# A nanobody against a Flavobacteriales HPt domain

The surface this nanobody covers is largely helical, a mix of charged, polar and hydrophobic side chains on an HPt domain-containing protein from Flavobacteriales. All structures and binding effects described here come from computation, not from measurement.

Target sequence: MSYKHPIDTTFISEQIGDSPEIIVEMSVVFLEVLREYQQSIKEGINSRDFASILLHAHKIKPSLSMFGLKGILEFVIEIEKAAHLEKDIINVLEFSNKVEAELPLIYHQVEEIIDRNS

Starting nanobody: EVQLVESGGGLVQTGDSLRLSCAASGSLFDVLSSAWFRQAPGKQRELVARVFFLDAIYYADFAKVRFTISRDTAKQTVYLQMSSLRPEDTAVYYCAVLMLSGRYWGQGTQVTVSS

Structure prediction before any mutation:
């Protein structure tokens, strides 16, 4: 069965490097970036800190694009809009919950990539 | 560097429960993921479950109903609660963590489930 939001490492292979070591290094960094995003968004929502929410939603977009996670990127773009333009906590929660619901399978896919290339 | 020591294995009967523990020498808060794997005689090592930051959890299909992974960062320990054990669960169970520096493995703990 395929994943709803499959990771695609083609960009990394074509634009950065095609060695297993590069793919593993980028994947491990991606786990750390995802960890920072998850923690910072939860904290920003809890404190209603829209500037922090906007900052961390913005920061993760290059990594999501690099790993081909276009559906997740779309949710994050909606978080940015809600935090920046509307100060709309309801839409921030809606889209951040959509991202959070997918994170366990995204994490697992990253681990599979690391295992295949180790 | 992290050292991992598993405990809680043993000989049990079909239907019993066991709780495996994995004590870490470093902080589990800073690891990227923690996992339990198992290896039955004559088979390849297979994933049982992984726990990620903020308790995001993935279970292998065979483990979803009967097993629970958890982590207590205050005790620097990862657990695997196993229920309704079957002879097919007989294996060496390994704890593993992923850090920026690489993946680290424990030495394993034997679980044997008799009829």
């Amino acid at each position: 069965m395929s994943y709803k939001h499959p990771i695609d490492t083609t960009f990394i292979s074509e634009q950065i490097g095609d060695s297993p070591e590069i793919i593993v290094e980028m994947s491990v960094v991606f786990l750390e970036v995802l960890r920072e995003y998850q923690q910072s968004i939860k904290e920003g929502i809890n404190s209603r800190d829209f500037a922090s929410i906007l900052l961390h939603a913005h920061k993760i977009k290059p990594s999501l694009s690099m790993f081909g996670l276009k559906g997740i990127l779309e949710f994050v773009i909606e978080i940015e809009k809600a935090a920046h333009l509307e100060k709309d906590i309801i839409n921030v929660l809606e889209f951040s919950n959509k991202v959070e619901a997918e994170l366990p399978l995204i994490y697992h896919q990253v681990e599979e990539i690391i295992d295949r290339n180790s | 560097e992290v050292q991992l020591v598993e405990s809680g294995g043993g000989l049990v009967q079909t239907g019993d429960s066991l709780r495996l523990s994995c004590a870490a020498s470093g902080s589990l808060f800073d690891v990227l993921s923690s996992a339990w794997f198992r290896q039955a005689p004559g088979k390849q090592r297979e994933l049982v479950a992984r726990v990620f930051f903020l308790d995001a959890i993935y279970y292998a299909d065979f483990a979803k109903v009967r097993f629970t992974i958890s982590r207590d960062t205050a005790k620097q320990t990862v657990y695997l609660q196993m229920s309704s054990l079957r002879p097919e669960d007989t294996a060496v169970y390994y704890c593993a963590v992923l850090m920026l520096s690489g993946r680290y493995w424990g030495q394993g703990t034997q679980v044997t489930v008799s009829s």

Residues are numbered sequentially along each chain, with no antibody numbering scheme. Every mutation is in the binder, and each variant is compared with the working design, the best one so far.

## CDR1 and CDR3

Binder Leu32 rests against target Glu32. Is L32F a predicted upgrade for binding? Yes, and it is carried forward. Phe32 packs against target Val28, Leu31, Glu32 and Arg35, while binder Leu54 gains contact with target Gln39 and binder Leu98 with target Glu111. The larger ring probably covers nonpolar surface that leucine cannot reach.

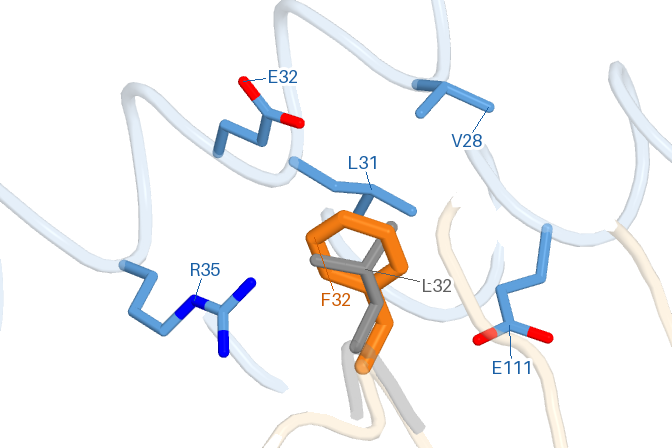
L32F beside target Val28, Leu31, Glu32 and Arg35, with the old side chain gray, the new one orange and target residues blue. Each close-up shows one of several predicted models, with close polar atoms joined by dashes; the text counts only contacts that most of the models share.

Binder Val31 only grazes target Arg35. Does V31A reduce predicted affinity? No, it raises it, and the mutation joins the working design. Alanine makes the same marginal contact, so the contacts do not explain the gain.

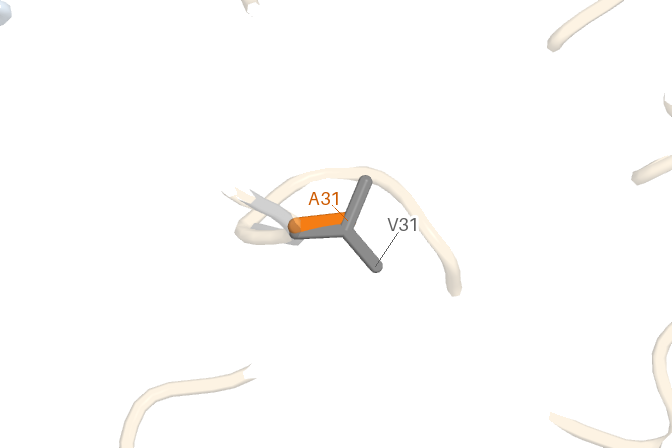
V31A, with no target residue near enough to be drawn.

Binder Leu98, in CDR3, lies against target Glu111. What is the computed consequence of L98P? Binding is greatly reduced, and leucine stays. The variant has no reliably modelled position on the target. Proline restricts the backbone and removes an amide hydrogen, which may distort the base of the loop.

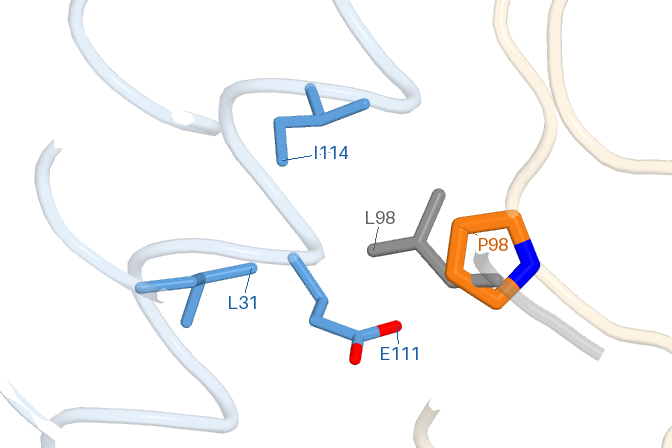
L98P laid onto the working design's pose, near target Leu31, Glu111 and Ile114.

## CDR2 near target Tyr107

Binder Phe52 contacts target Tyr107, His108 and Glu111. Is F52Y an upgrade in the predictions? No, it is a downgrade and is dropped. Tyrosine keeps Tyr107 and Glu111 and hydrogen-bonds to the His108 backbone, but the contacts just gained by binder Leu54 and Leu98 disappear. Fitting in the hydroxyl may cost more than its bond returns.

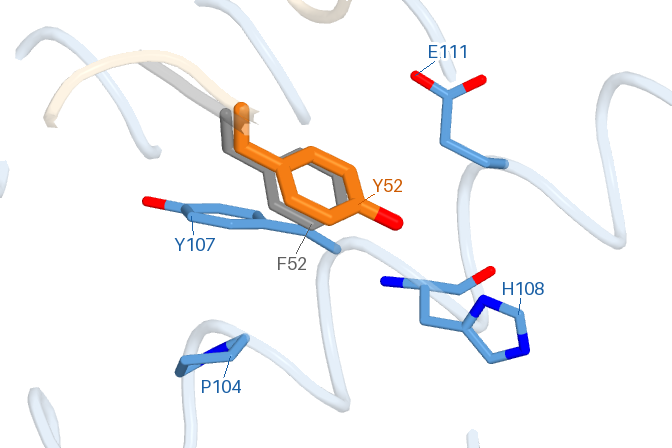
F52Y among target Pro104, Tyr107, His108 and Glu111.

Binder Ala56 touches target Pro104 and Tyr107. Does A56S lower the expected affinity? No, it raises it, and serine is kept. Ser56 touches only Pro104. Binder Phe52 trades target Glu111 for Pro104, while binder Phe53 and Leu54 lose target Leu34 and Gln39, respectively. The loop seems to resettle, though these changes offer no clear reason for the improvement.

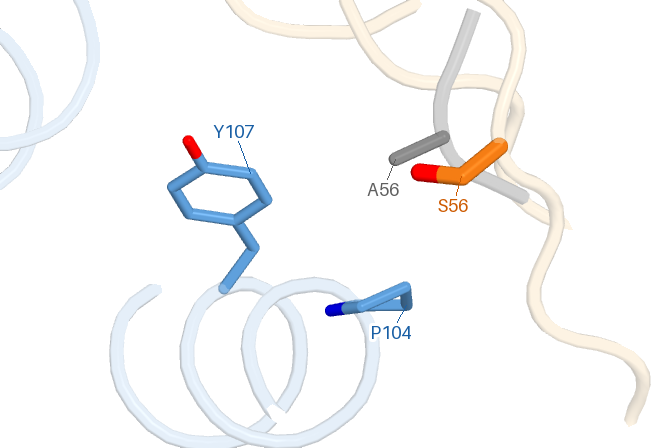
A56S next to target Pro104 and Tyr107.

## Polar contacts in CDR1 and CDR2

Binder Asp30 hydrogen-bonds to target Arg35 through its backbone. What does D30N do to predicted binding? It leaves it about the same, so aspartate remains. Asparagine makes the same backbone bond, suggesting that the negative charge adds little.

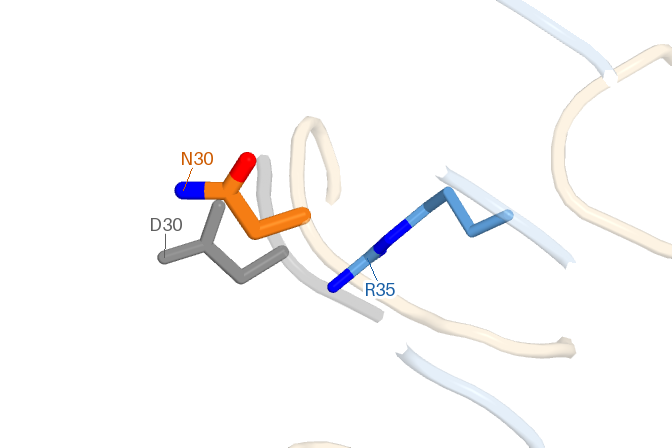
D30N beside target Arg35.

Binder Leu54 leans on target Gln38. Is L54D a modelled upgrade? Yes, and it enters the working design. Aspartate keeps that contact and adds a hydrogen bond to Gln38. A polar partner for the glutamine's amide apparently outweighs having the like charge of target Glu100 nearby.

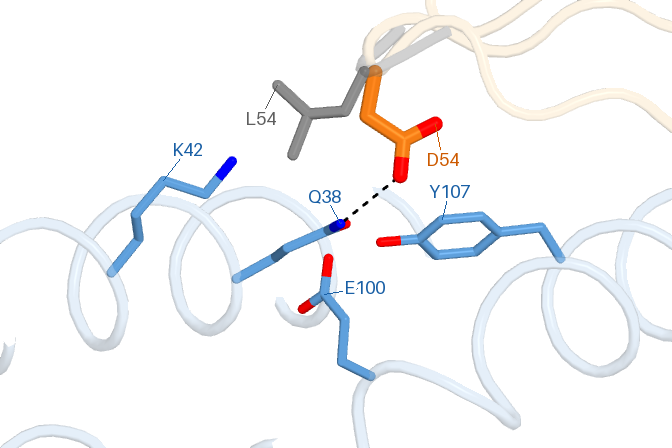
L54D with target Gln38, Lys42, Glu100 and Tyr107.

Binder Ser33 hydrogen-bonds to target Glu111. Does S33M reduce computed affinity? Yes, sharply, and it is discarded. No dependable binding arrangement emerges. Methionine lacks the hydroxyl for that bond and may be too long for the space.

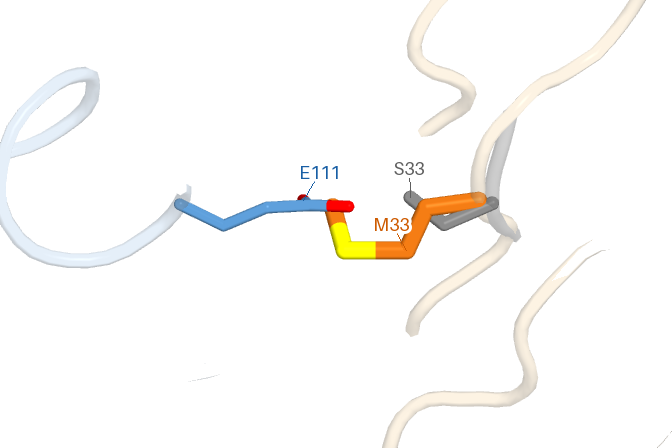
S33M laid onto the working design's pose, beside target Glu111.

Binder Asp54 both touches and hydrogen-bonds to target Gln38. What is the predicted effect of D54G? Binding weakens, so aspartate stays. Glycine makes no lasting contact, although binder Phe32, Phe52 and Phe53 pick up target Val28, Glu111 and Leu34, respectively. Since aspartate outperforms both leucine and glycine, its hydrogen bond is the likely advantage.

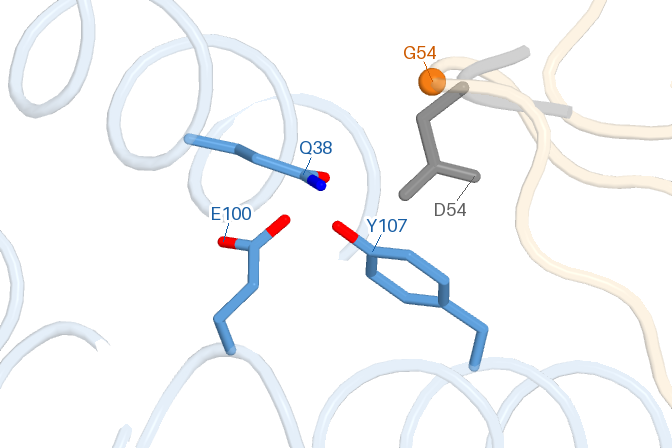
D54G near target Gln38, Glu100 and Tyr107.

## Around target Arg35 and Asp115

Binder Phe53 packs against target Arg35, Gln38 and Tyr107. Is F53I expected to be an upgrade? No, it is a large downgrade and is set aside. Isoleucine reaches only Arg35. Binder Phe32 and Phe52 gain target Val28 and Glu111, but the hydrogen bonds from binder Asp30 to target Arg35 and from binder Arg50 to target His108 are lost. A branched side chain seems a poor substitute for the flat ring.

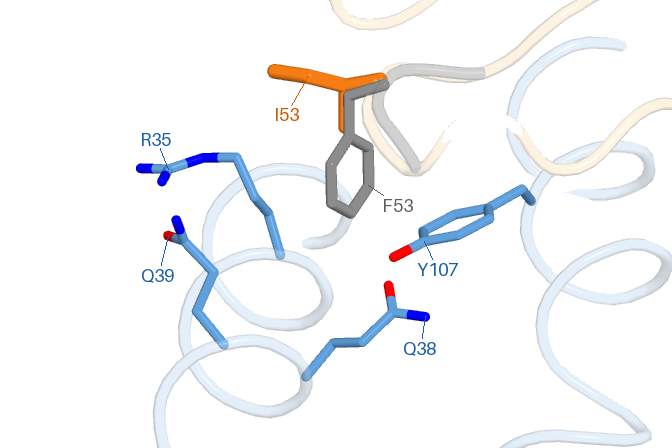
F53I among target Arg35, Gln38, Gln39 and Tyr107.

Binder Arg103 forms salt bridges with target Glu111 and Asp115. Does R103K reduce modelled affinity? No, it leaves it roughly as is, and arginine is retained. Lysine bridges only to Asp115. That may be enough because binder Arg50 already pairs with both acids.

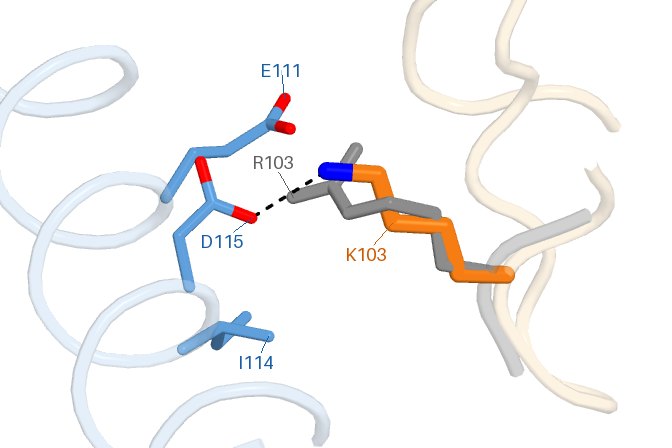
R103K near target Glu111, Ile114 and Asp115.

Binder Phe53 spans target Arg35, Gln38 and Tyr107. What follows from F53L in the predictions? Binding falls steeply, and phenylalanine stays. Like isoleucine, leucine holds only Arg35, and binder Phe32 loses its own contact with that arginine. Hydrophobic character alone appears insufficient here.

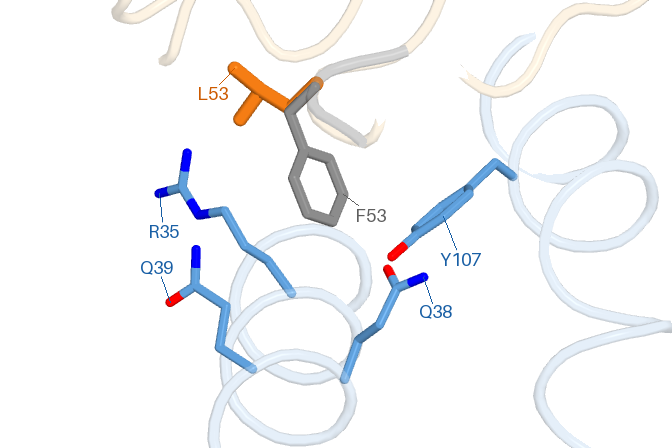
F53L with target Arg35, Gln38, Gln39 and Tyr107.

Is F53M, which puts an unbranched chain in place of the ring touching those same target residues, a predicted upgrade? No, it is a downgrade, though a milder one, and is not kept. Methionine reaches Arg35 and Tyr107 but misses Gln38. Its flexibility probably lets it mimic part of the ring's reach.

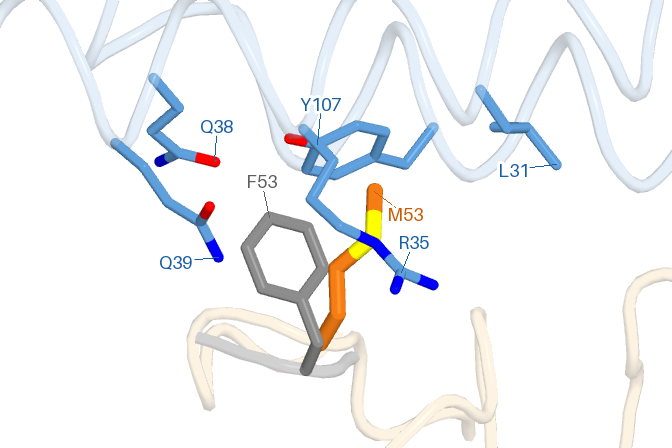
F53M beside target Leu31, Arg35, Gln38, Gln39 and Tyr107.

Does F53G, which removes the side chain facing target Arg35, Gln38 and Tyr107, reduce expected affinity? Yes, and it is dropped. Glycine keeps no stable contact, yet it costs less than isoleucine or leucine. Lost packing therefore cannot be the whole explanation, and an ill-fitting branched side chain may do more harm than an empty space.

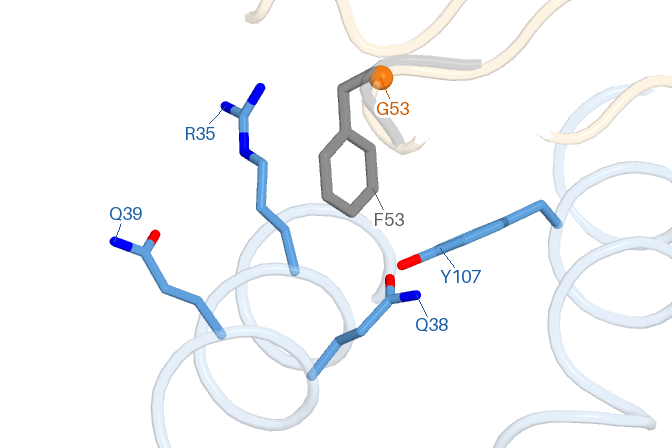
F53G near target Arg35, Gln38, Gln39 and Tyr107.

Binder Asp30 holds target Arg35 by a backbone hydrogen bond. How does D30V affect computed binding? It is essentially unaltered, and the working design stands. Valine preserves the bond, as asparagine does, so this position seems to contribute mainly through its main chain.

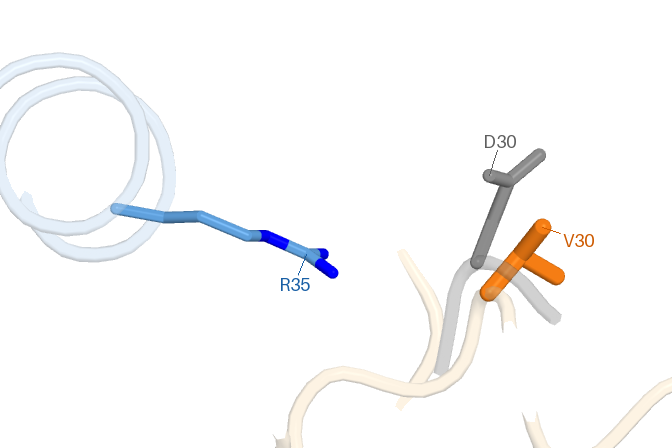
D30V beside target Arg35.

## Around target His108

Binder Tyr58 lies against target Leu105 and His108. Is Y58H an upgrade for predicted binding? No, it is a severe downgrade, so tyrosine stays. The variant cannot be placed on the target with confidence. The smaller, more polar histidine ring probably covers this patch poorly.

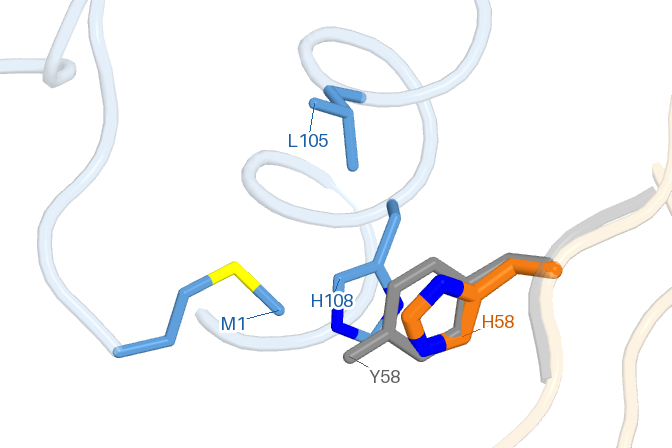
Y58H laid onto the working design's pose, near target Met1, Leu105 and His108.

Binder Arg50 hydrogen-bonds to target His108, packs against Glu111 and forms salt bridges with Glu111 and Asp115. Does R50Y reduce predicted affinity? Yes, greatly, and it is discarded. Tyrosine touches His108 and Glu111 and hydrogen-bonds to Asp115, but the nanobody shifts, separating binder Phe52 from target His108 and binder Leu98 from target Glu111. A neutral ring presumably cannot replace a positive charge between two acids.

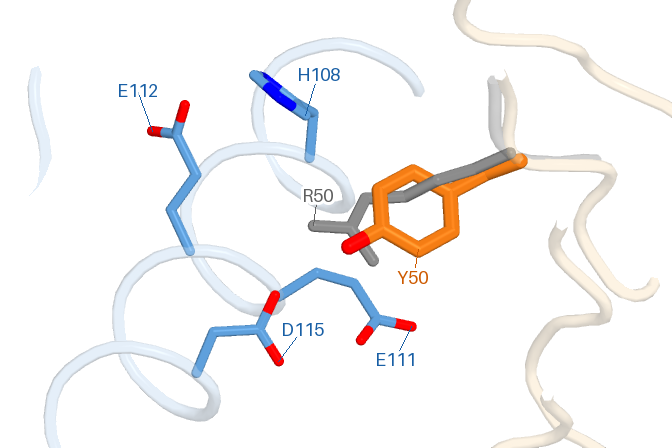
R50Y among target His108, Glu111, Glu112 and Asp115.

With Ser56 and Asp54 now in the binder, its Phe52 contacts target Pro104, Tyr107 and His108. What is the modelled consequence of F52Y in this setting? Binding is reduced again, and phenylalanine remains. Tyrosine touches Tyr107 and Glu111 and bonds to the His108 backbone, but no longer packs against Pro104 or His108. The hydroxyl may draw the ring out of its better position.

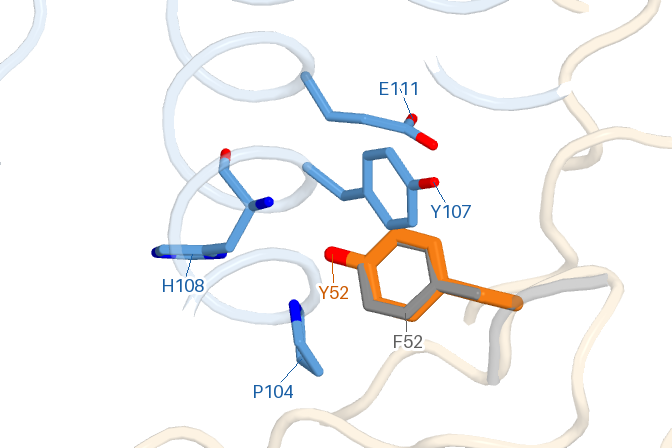
F52Y in the updated design, with target Pro104, Tyr107, His108 and Glu111.

## The whole interface

The best design overall carries V31A, L32F, L54D and A56S. It is predicted to bind far better than the starting nanobody, and its interface is modelled with confidence.

Final nanobody: EVQLVESGGGLVQTGDSLRLSCAASGSLFDAFSSAWFRQAPGKQRELVARVFFDDSIYYADFAKVRFTISRDTAKQTVYLQMSSLRPEDTAVYYCAVLMLSGRYWGQGTQVTVSS

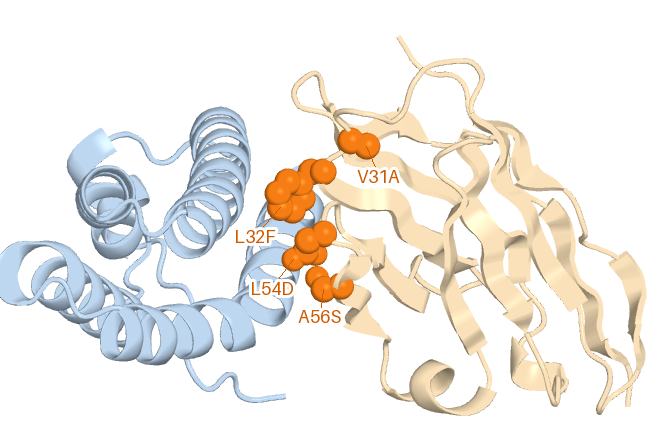
The final complex, with the target pale blue, the binder pale orange and the side chains that differ from the start as orange spheres.

What does this target want from a binder? The predictions favor broad aromatic rings along its helices. In the binder, these are Phe32 against target Leu31, Arg35 and Tyr107; Phe53 against Arg35, Gln38 and Tyr107; Phe52 against Pro104, Tyr107 and His108; and Tyr58 against Leu105 and His108.

They also favor well-placed polar partners: binder Arg50 for target Glu111 and Asp115, binder Ser33 for Glu111, and binder Asp54 for Gln38. Small residues suit binder positions 31 (alanine) and 56 (serine). Position 30 tolerates asparagine or valine, and position 103 accepts either arginine or lysine.

The changes they disfavor in the binder are losing the ring at 53, especially to a branched side chain, adding a hydroxyl at 52, and placing histidine at 58, tyrosine at 50, methionine at 33, glycine at 54 or proline at 98.